Interviewer: The target is a xylose isomerase domain-containing TIM barrel protein from Deinococcus: MNDIHIGVQLYTLRDQTAHDMAGVLRRLAGIGYAGVEFAGTGNLSVREARAVLDDVGLRAAACHVGAAALRADFDGAVSQVEELGAAYVVCPYIDPQLARDLPAWLAFADELEAWAQATRARGLTFAYHNHDFEFAAQHDGAYAFDLLFGRAPTVQVELDVAWAHAGGVTPREYLSKYAGRTPLVHLKDLRVEEGQFVTVELNQGEVNLAAAIAAAPTVGARWLIVEQDFCQRDPLESVTASLGWLKEHLGSQPA

The starting binder is a nanobody: DVQLVESGGGLVQAGGSLRLSCAASGFTFSAFDMYWGRQAPGKGREWVSGIYFNGNLTAYASSVKGRFTISRDNAKNTLYLQMNNLKPEDTALYYCARLYEAGFGYETYWGQGTQVTVSS

Modelled complex:
């Protein structure tokens, strides 16, 4: 009943957006996505990408902005997010070794908190996107994930349910644990083939996506964002299949 | 300076094997996903294989799956591609790339490539 929008992380389509971002955006609108999460604008300027979004009726859900870019020019990075019309600035990643060094991890959390407060002062929201390593690292029985968000109370969660699963935690439990603080959810599916994770279309793997999708409205999520790090077919076909499953599953949620 | 330097290409008979290397410098190699691509004469770039930053997730194009193996040694800042059962269709310039780390301020960096020629 609360409006939840379905988007796609453009990293999934990076081989095409490098030379035809406009075509990708048009195709995603035609497929039926409500919006996109940016990982750069590919072969377009920010202004050009915004014009295509407006032309095809897609929303900019969020932008991934790396720690290096935020350190080098925070105001410039946030201005690009504003020009795209996104409400979320997301730091998607940091050197995984920091999670194993508690003083360095907490220093990073303080840096994220400063960025989050500066972002909020400009009317936007700052989030951090997890991988598996934030759950692999623990300090005195506490996950690095929880230590980071406890240290940085303004930072919102972009929970990647597949990386949470790979990290050994239950995605639904983590959505509940951070209720009211998780506006963005990455939906990704994984299976194990010959001892390696393989990213697959939604419902083709081992992640309990149904439980995560059922919990997302109750915890205040605004965007469900499809991502597939590597595709075994044309990535546009992959995100089309994933959208199809997601729409069917949202329409049939159990009571 | 980000640098990616491929090596290990050459001329090989069909059915043979080669091992490509990509030496990385100028960035924290262990923090980035990497991939191999190739470009045959007169054709567009083709994605070949990718690998997650810690090596626990890999992917392959259908044309090479089962024949090629991607790996990385983060202690040596080196990416590898083991190519077995080579076919004339595998003839191409092979290049490695550092994939996107994080949003805005990110660029994919490409090596210059190493030539692989498979004779029938």
């Amino acid at each position: 009943m609360n409006d939840i929008h379905i988007g796609v992380q453009l990293y999934t389509l990076r081989d095409q957006t490098a030379h035809d971002m406009a075509g990708v955006l048009r195709r995603l609108a035609g497929i039926g996505y409500a919006g996109v999460e940016f990982a750069g604008t590919g072969n377009l300027s920010v202004r050009e990408a915004r014009a295509v979004l407006d032309d095809v009726g897609l929303r900019a859900a969020a932008c991934h902005v790396g720690a290096a870019a935020l350190r080098a020019d925070f105001d410039g990075a946030v201005s690009q997010v504003e020009e795209l019309g996104a409400a979320y600035v997301v730091c998607p990643y940091i050197d995984p070794q920091l999670a194993r060094d508690l003083p360095a991890w907490l220093a990073f959390a303080d840096e994220l908190e400063a960025w989050a407060q500066a972002t909020r002062a400009r009317g936007l929201t700052f989030a951090y996107h997890n991988h598996d390593f934030e759950f692999a690292a623990q300090h005195d029985g506490a996950y690095a994930f929880d230590l980071l968000f406890g240290r940085a109370p303004t930072v919102q969660v972009e929970l990647d349910v597949a990386w949470a699963h790979a990290g050994g935690v239950t995605p639904r439990e983590y959505l509940s644990k951070y209720a009211g603080r998780t506006p963005l959810v990455h939906l990704k599916d994984l299976r194990v083939e010959e001892g390696q994770f393989v990213t697959v279309e939604l419902n083709q793997g081992e992640v309990n996506l149904a439980a995560a999708i059922a919990a997302a409205p109750t915890v205040g999520a605004r965007w469900l964002i499809v991502e597939q790090d590597f595709c075994q077919r044309d990535p546009l076909e992959s995100v089309t299949a994933s959208l199809g499953w997601l729409k069917e599953h949202l329409g049939s949620q159990p009571a | 300076d980000v640098q990616l330097v491929e090596s290990g290409g050459g001329l090989v008979q069909a059915g043979g094997s080669l091992r490509l290397s990509c030496a990385a410098s100028g960035f924290t190699f262990s923090a980035f996903d990497m991939y191999w691509g190739r470009q045959a004469p007169g054709k567009g770039r083709e994605w070949v294989s990718g690998i997650y930053f810690n090596g626990n997730l890999t992917a392959y194009a259908s044309s090479v799956k089962g024949r090629f193996t991607i790996s990385r040694d983060n202690a040596k800042n080196t990416l590898y591609l083991q190519m077995n059962n080579l076919k004339p269709e595998d003839t191409a310039l092979y290049y490695c790339a550092r994939l996107y780390e994080a949003g805005f301020g990110y660029e994919t960096y490409w090596g210059q490539g190493t030539q692989v020629t498979v004779s029938s």

Where does it sit?

Designer: Its CDR2 loop lies against the target's aromatic Trp163, Phe197 and Phe230, near acidic Asp132. CDR3 reaches a patch around target Val65 and Leu84. All structures and binding outcomes here are computed, and none has been measured.

Interviewer: Does binding go down with the binder mutations Tyr52Ala and Phe104Glu?

Designer: Yes, predicted binding drops, so the starting design remains the incumbent, our best so far. Tyr52 originally rests against target His131 and Trp163, and Phe104 against target Cys63, Val65 and Leu84. The variant cannot be placed reliably, and neither mutation can be blamed alone.

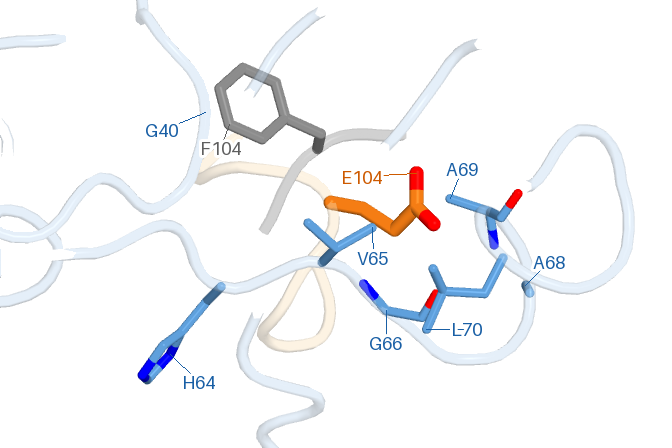
Phe104Glu is overlaid on the earlier pose near target His64 and Val65, with the old side chain gray, the new one orange and target residues blue. Dashes in these pictures mark polar contacts in a single prediction; the discussion ignores those that don't recur across predictions.

Interviewer: How does Phe104Arg alone compare in affinity?

Designer: It is predicted to fall short of the incumbent. Its pose is uncertain, but the ring's largely nonpolar surroundings probably offer a charge little compensation for leaving water.

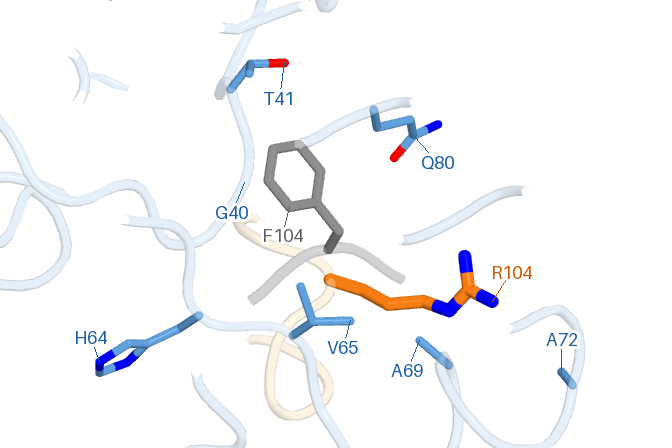
Phe104Arg is shown near target Thr41, His64 and Val65.

Interviewer: Do Asn54Asp and Tyr100Asp hold the target more firmly?

Designer: No, less firmly, by prediction. Asn54 in CDR2 only grazes target Asp132, as Tyr100 in CDR3 does target Tyr11. An acid beside Asp132 might be repelled, but there is no dependable pose to confirm that.

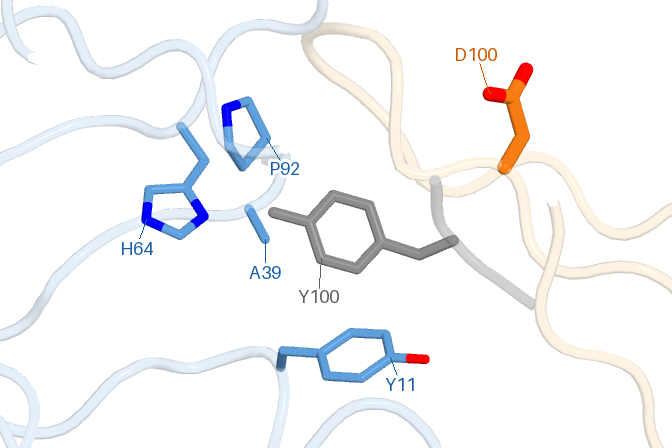
Tyr100Asp is shown with target Tyr11, Ala39 and His64.

Interviewer: Asn54Asp, Ala59Pro and Tyr100Trp: keep, cut or indifferent?

Designer: Cut; computed binding worsens greatly. Ala59 normally lies against target Phe230. Proline could distort the backbone there, or tryptophan could crowd its own site, but without a trustworthy pose the cause stays open.

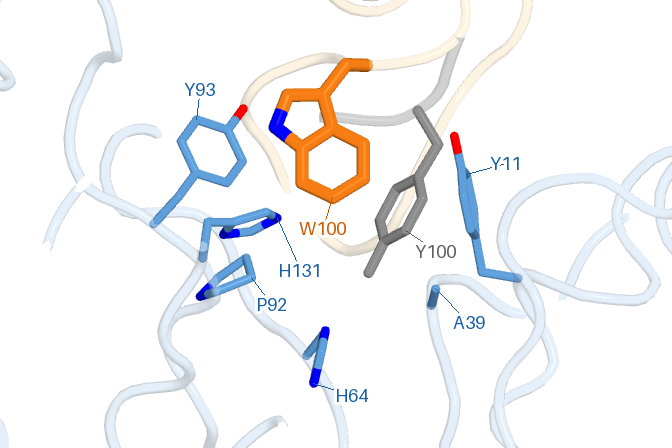
Tyr100Trp appears beside target Tyr11, His64 and Tyr93.

Interviewer: Does Leu57Lys lower binding?

Designer: Yes, predicted binding falls sharply. Leu57 nestles among target Trp163, Phe197 and Phe230. The variant finds no convincing placement, plausibly because burying a charge among those rings is costly.

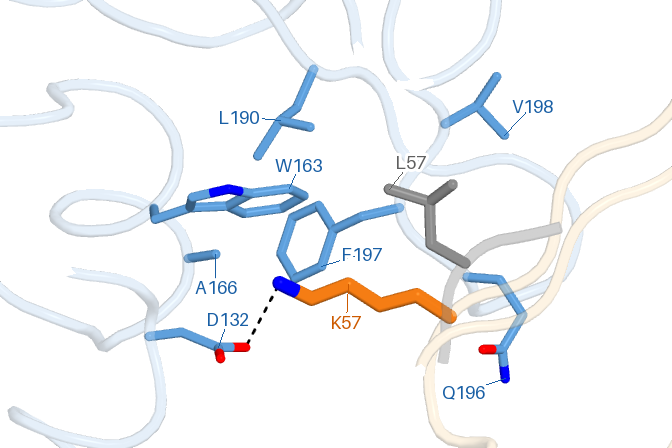
Leu57Lys is shown near target Trp163 and Phe197.

Interviewer: How does Phe32Trp with Ala102Arg compare?

Designer: Its modelled affinity closely matches the incumbent's, so neither mutation stays. Either ring at 32 merely brushes target Tyr93, and Arg102 finds no steady partner where alanine skims target His64 and Pro92. New contacts from binder Tyr35 and Leu99 bring no net gain.

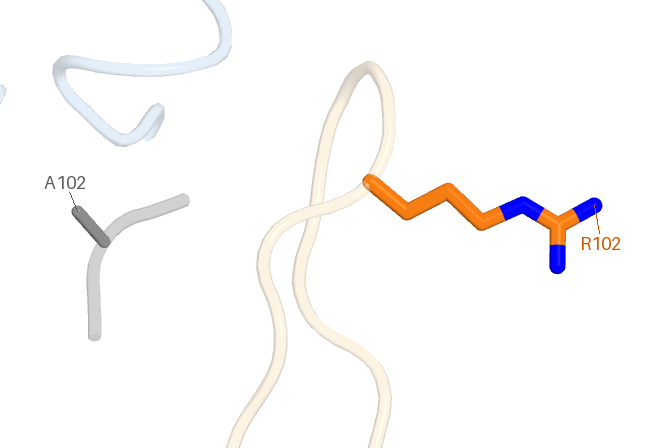
Ala102Arg is shown with the old binder overlaid on the new pose and no target residue close enough to draw.

Interviewer: Is the target held more firmly with Tyr52Ala, Asn54Ser and Thr58Ile?

Designer: No, about as firmly in the prediction, and the incumbent stands. Ala52 gives up the packing against target His131 and Trp163, and Ser54 has no stable contact. Ile58 stays against target Gln196 and adds a backbone hydrogen bond to target Phe197, while binder Phe53 picks up His131. These gains may offset the losses.

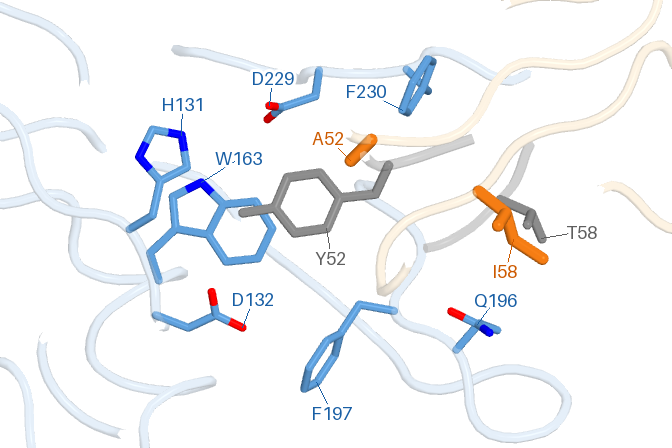
Thr58Ile and Tyr52Ala appear with target His131, Trp163, Gln196 and Phe197.

Interviewer: What is your call on Tyr52Val with Phe104Thr?

Designer: Indifferent; predicted binding is flat, so both are left behind. The pose shifts, Val52 meets target Phe230, and Thr104 retains only a glancing contact with target Gly40. Apparently the ring at 104 can be spared in this setting, perhaps because CDR2 makes new contacts.

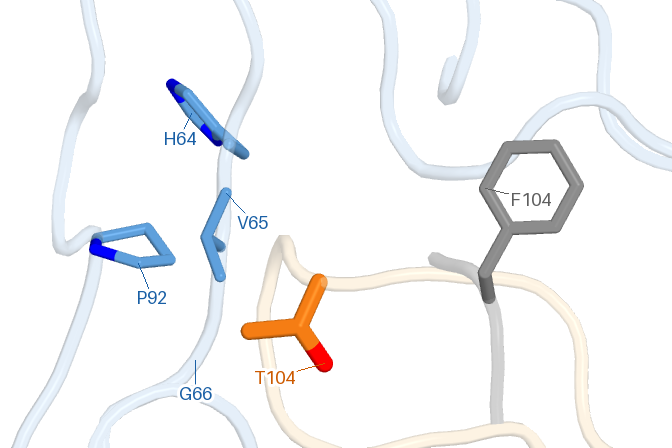
Phe104Thr is shown near target His64 and Val65, with the old binder overlaid on the new pose.

Interviewer: Does binding drop with Ala31Ser and Tyr52Arg?

Designer: No, it is predicted to rise greatly, making this the incumbent. Ser31 in CDR1 keeps the backbone hydrogen bond to target Tyr93 and adds a hydrogen bond to target Asp95. Arg52 leaves target His131 but still lies against Trp163, and forms a salt bridge with target Asp132. A long, positive side chain seems suited to rings bordered by acids, though either mutation could contribute.

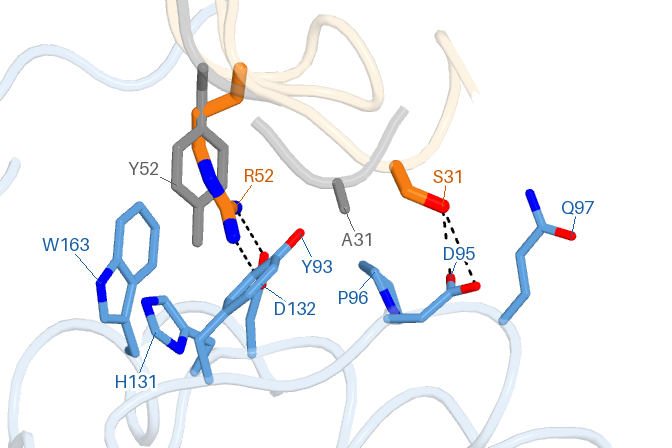
Tyr52Arg and Ala31Ser appear with target Tyr93, Asp95, Asp132 and Trp163.

Interviewer: How do Arg52Tyr, Asn54Thr and Leu57Ala compare with that?

Designer: Together they outperform it in predicted affinity, and all carry forward. Tyr52 trades the salt bridge for hydrogen bonds to target His131 and Trp163, and also reaches target Asp229 and Phe230. Ala57 stays against target Phe197 but withdraws from the other rings, possibly making room for tyrosine. Thr54 lightly touches target Pro96 and Phe133.

Elsewhere, binder Ser31 loses its hydrogen bonds, while binder Asp33 and Tyr35 gain ones to target Tyr11 and Arg14. The credit belongs to the whole step.

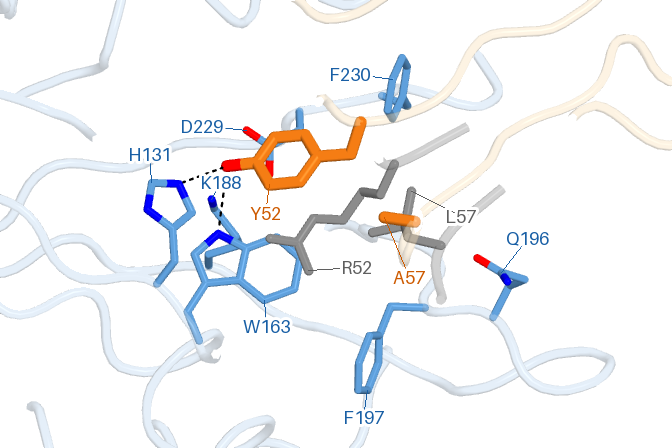
Arg52Tyr and Leu57Ala are shown among target His131, Trp163, Phe197 and Phe230.

Interviewer: Does Tyr52Lys leave the target more firmly bound?

Designer: Yes, more firmly as modelled, and it becomes the incumbent. Lysine loses the contacts with target His131 and Trp163, keeps those with Asp229 and Phe230, and forms a salt bridge to Asp229. Its hydrocarbon stem can lie along a ring while its tip pairs with an acid, which likely explains the gain. Binder Ser30 also acquires a hydrogen bond to target Asp95.

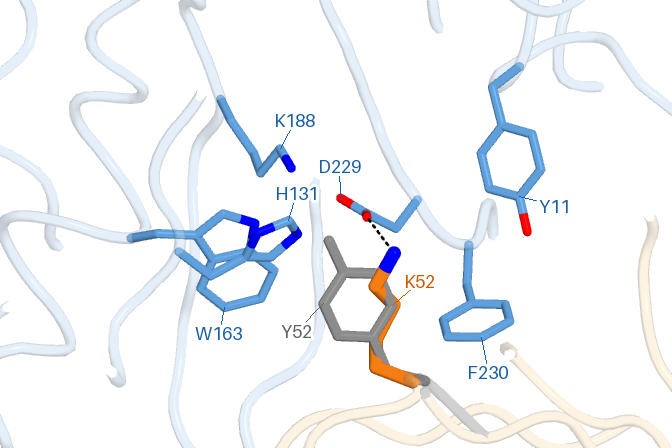
Tyr52Lys is shown near target Trp163, Asp229 and Phe230.

Interviewer: Thr28Asp with Ile51Pro: keep, cut or indifferent?

Designer: Cut; expected binding is far weaker, with no reliable pose. Thr28 and Ile51 hardly touch target Asp95 and Phe230, respectively, so lost contacts explain little. Proline may disrupt the strand entering CDR2, or the new acid may repel Asp95.

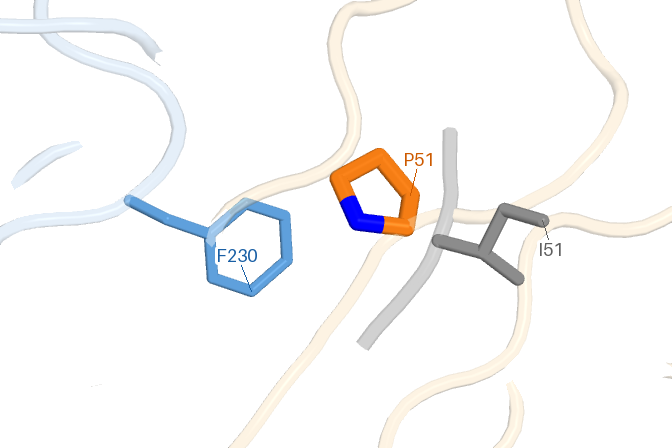
Ile51Pro is shown beside target Phe230.

Interviewer: Does binding fall with Thr58Gln and Tyr106Thr?

Designer: No, predicted binding stays level, and the incumbent remains. Gln58 still leans on target Gln196 but lacks threonine's backbone hydrogen bond to target Phe197. Thr106 loses tyrosine's contact with target Gly42. The contacts do not explain why these losses cost so little.

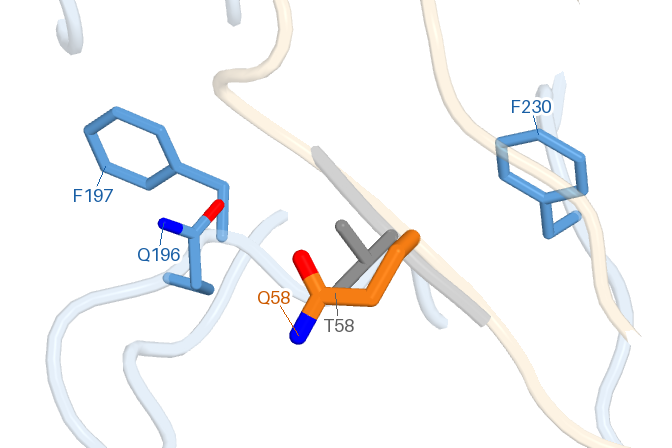
Thr58Gln appears with target Gln196 and Phe197.

Interviewer: How does the variant with Asn56Arg, Ala57Leu and Ala102Asp compare?

Designer: It falls short in computed affinity and is dropped. Arg56 turns a hydrogen bond with target Asp132 into a salt bridge, and Leu57 regains target Trp163 and Phe230. However, Asp102 loses alanine's packing against target His64 and its backbone hydrogen bonds to target Gly66 and Tyr93. That loss may outweigh the gains, though the step does not isolate it.

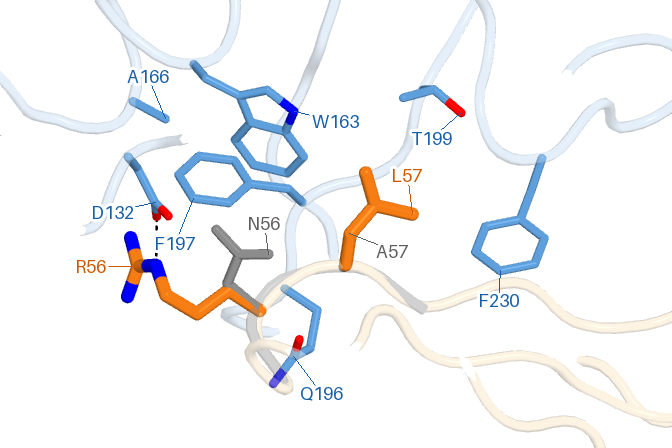
Ala57Leu and Asn56Arg are shown with target Asp132, Trp163, Phe197 and Phe230.

Interviewer: Does Ser30Asp give a firmer hold?

Designer: No, the predicted hold is weaker, so serine stays. Its hydrogen bond to target Asp95 gives way to two neighboring negative charges, which probably repel. Binder Tyr100 also loses its packing against target Tyr11.

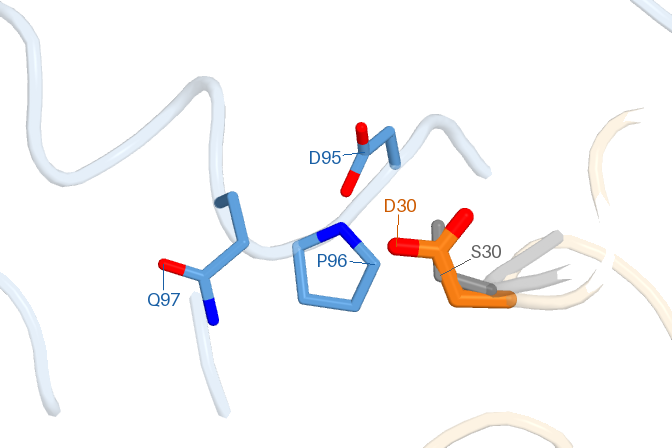
Ser30Asp is shown near target Asp95, Pro96 and Gln97.

Interviewer: Which design comes out best overall?

Designer: The one carrying Ala31Ser, Tyr52Lys, Asn54Thr and Leu57Ala. It has a confidently modelled interface and is predicted to bind far better than the start: DVQLVESGGGLVQAGGSLRLSCAASGFTFSSFDMYWGRQAPGKGREWVSGIKFTGNATAYASSVKGRFTISRDNAKNTLYLQMNNLKPEDTALYYCARLYEAGFGYETYWGQGTQVTVSS

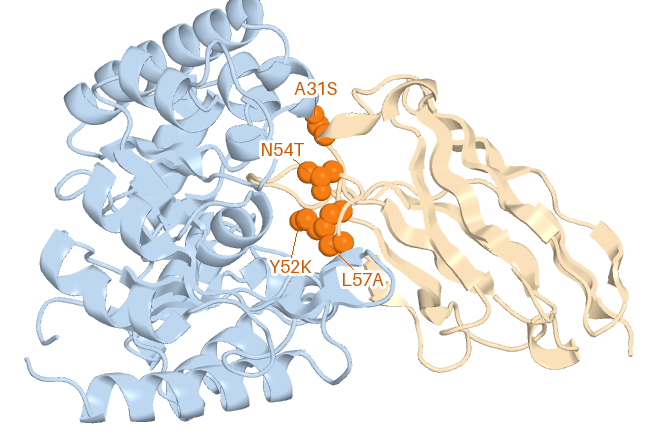
The final complex has the target in pale blue and the binder in pale orange, with side chains that differ from the start as orange spheres.

Interviewer: What does this target want from a binder?

Designer: The predictions favor a CDR2 that serves both rings and acids. That means lysine at 52 against target Asp229 and Phe230, an aromatic at 53 against target Tyr93, Pro96, His131 and Phe133, and a nonpolar residue at 57, where alanine suffices. Binder Asn56 and Thr58 pair their backbones with target Phe197.

Around that core, polar binder residues Ser30, Asp33 and Tyr35 hydrogen-bond to target Asp95, Tyr11 and Arg14. In CDR3, small Ala102 and Gly103 bring the backbone close to the target, while Tyr100 and Phe104 supply uncharged packing surfaces.

The predictions disfavor lysine at 57, arginine at 104 and aspartate at 30. Prolines at 51 and 59 and acids at 28, 54, 100, 102 and 104 are suspect too, though seen only alongside other mutations. Charge appears most useful where an opposite charge lies within reach.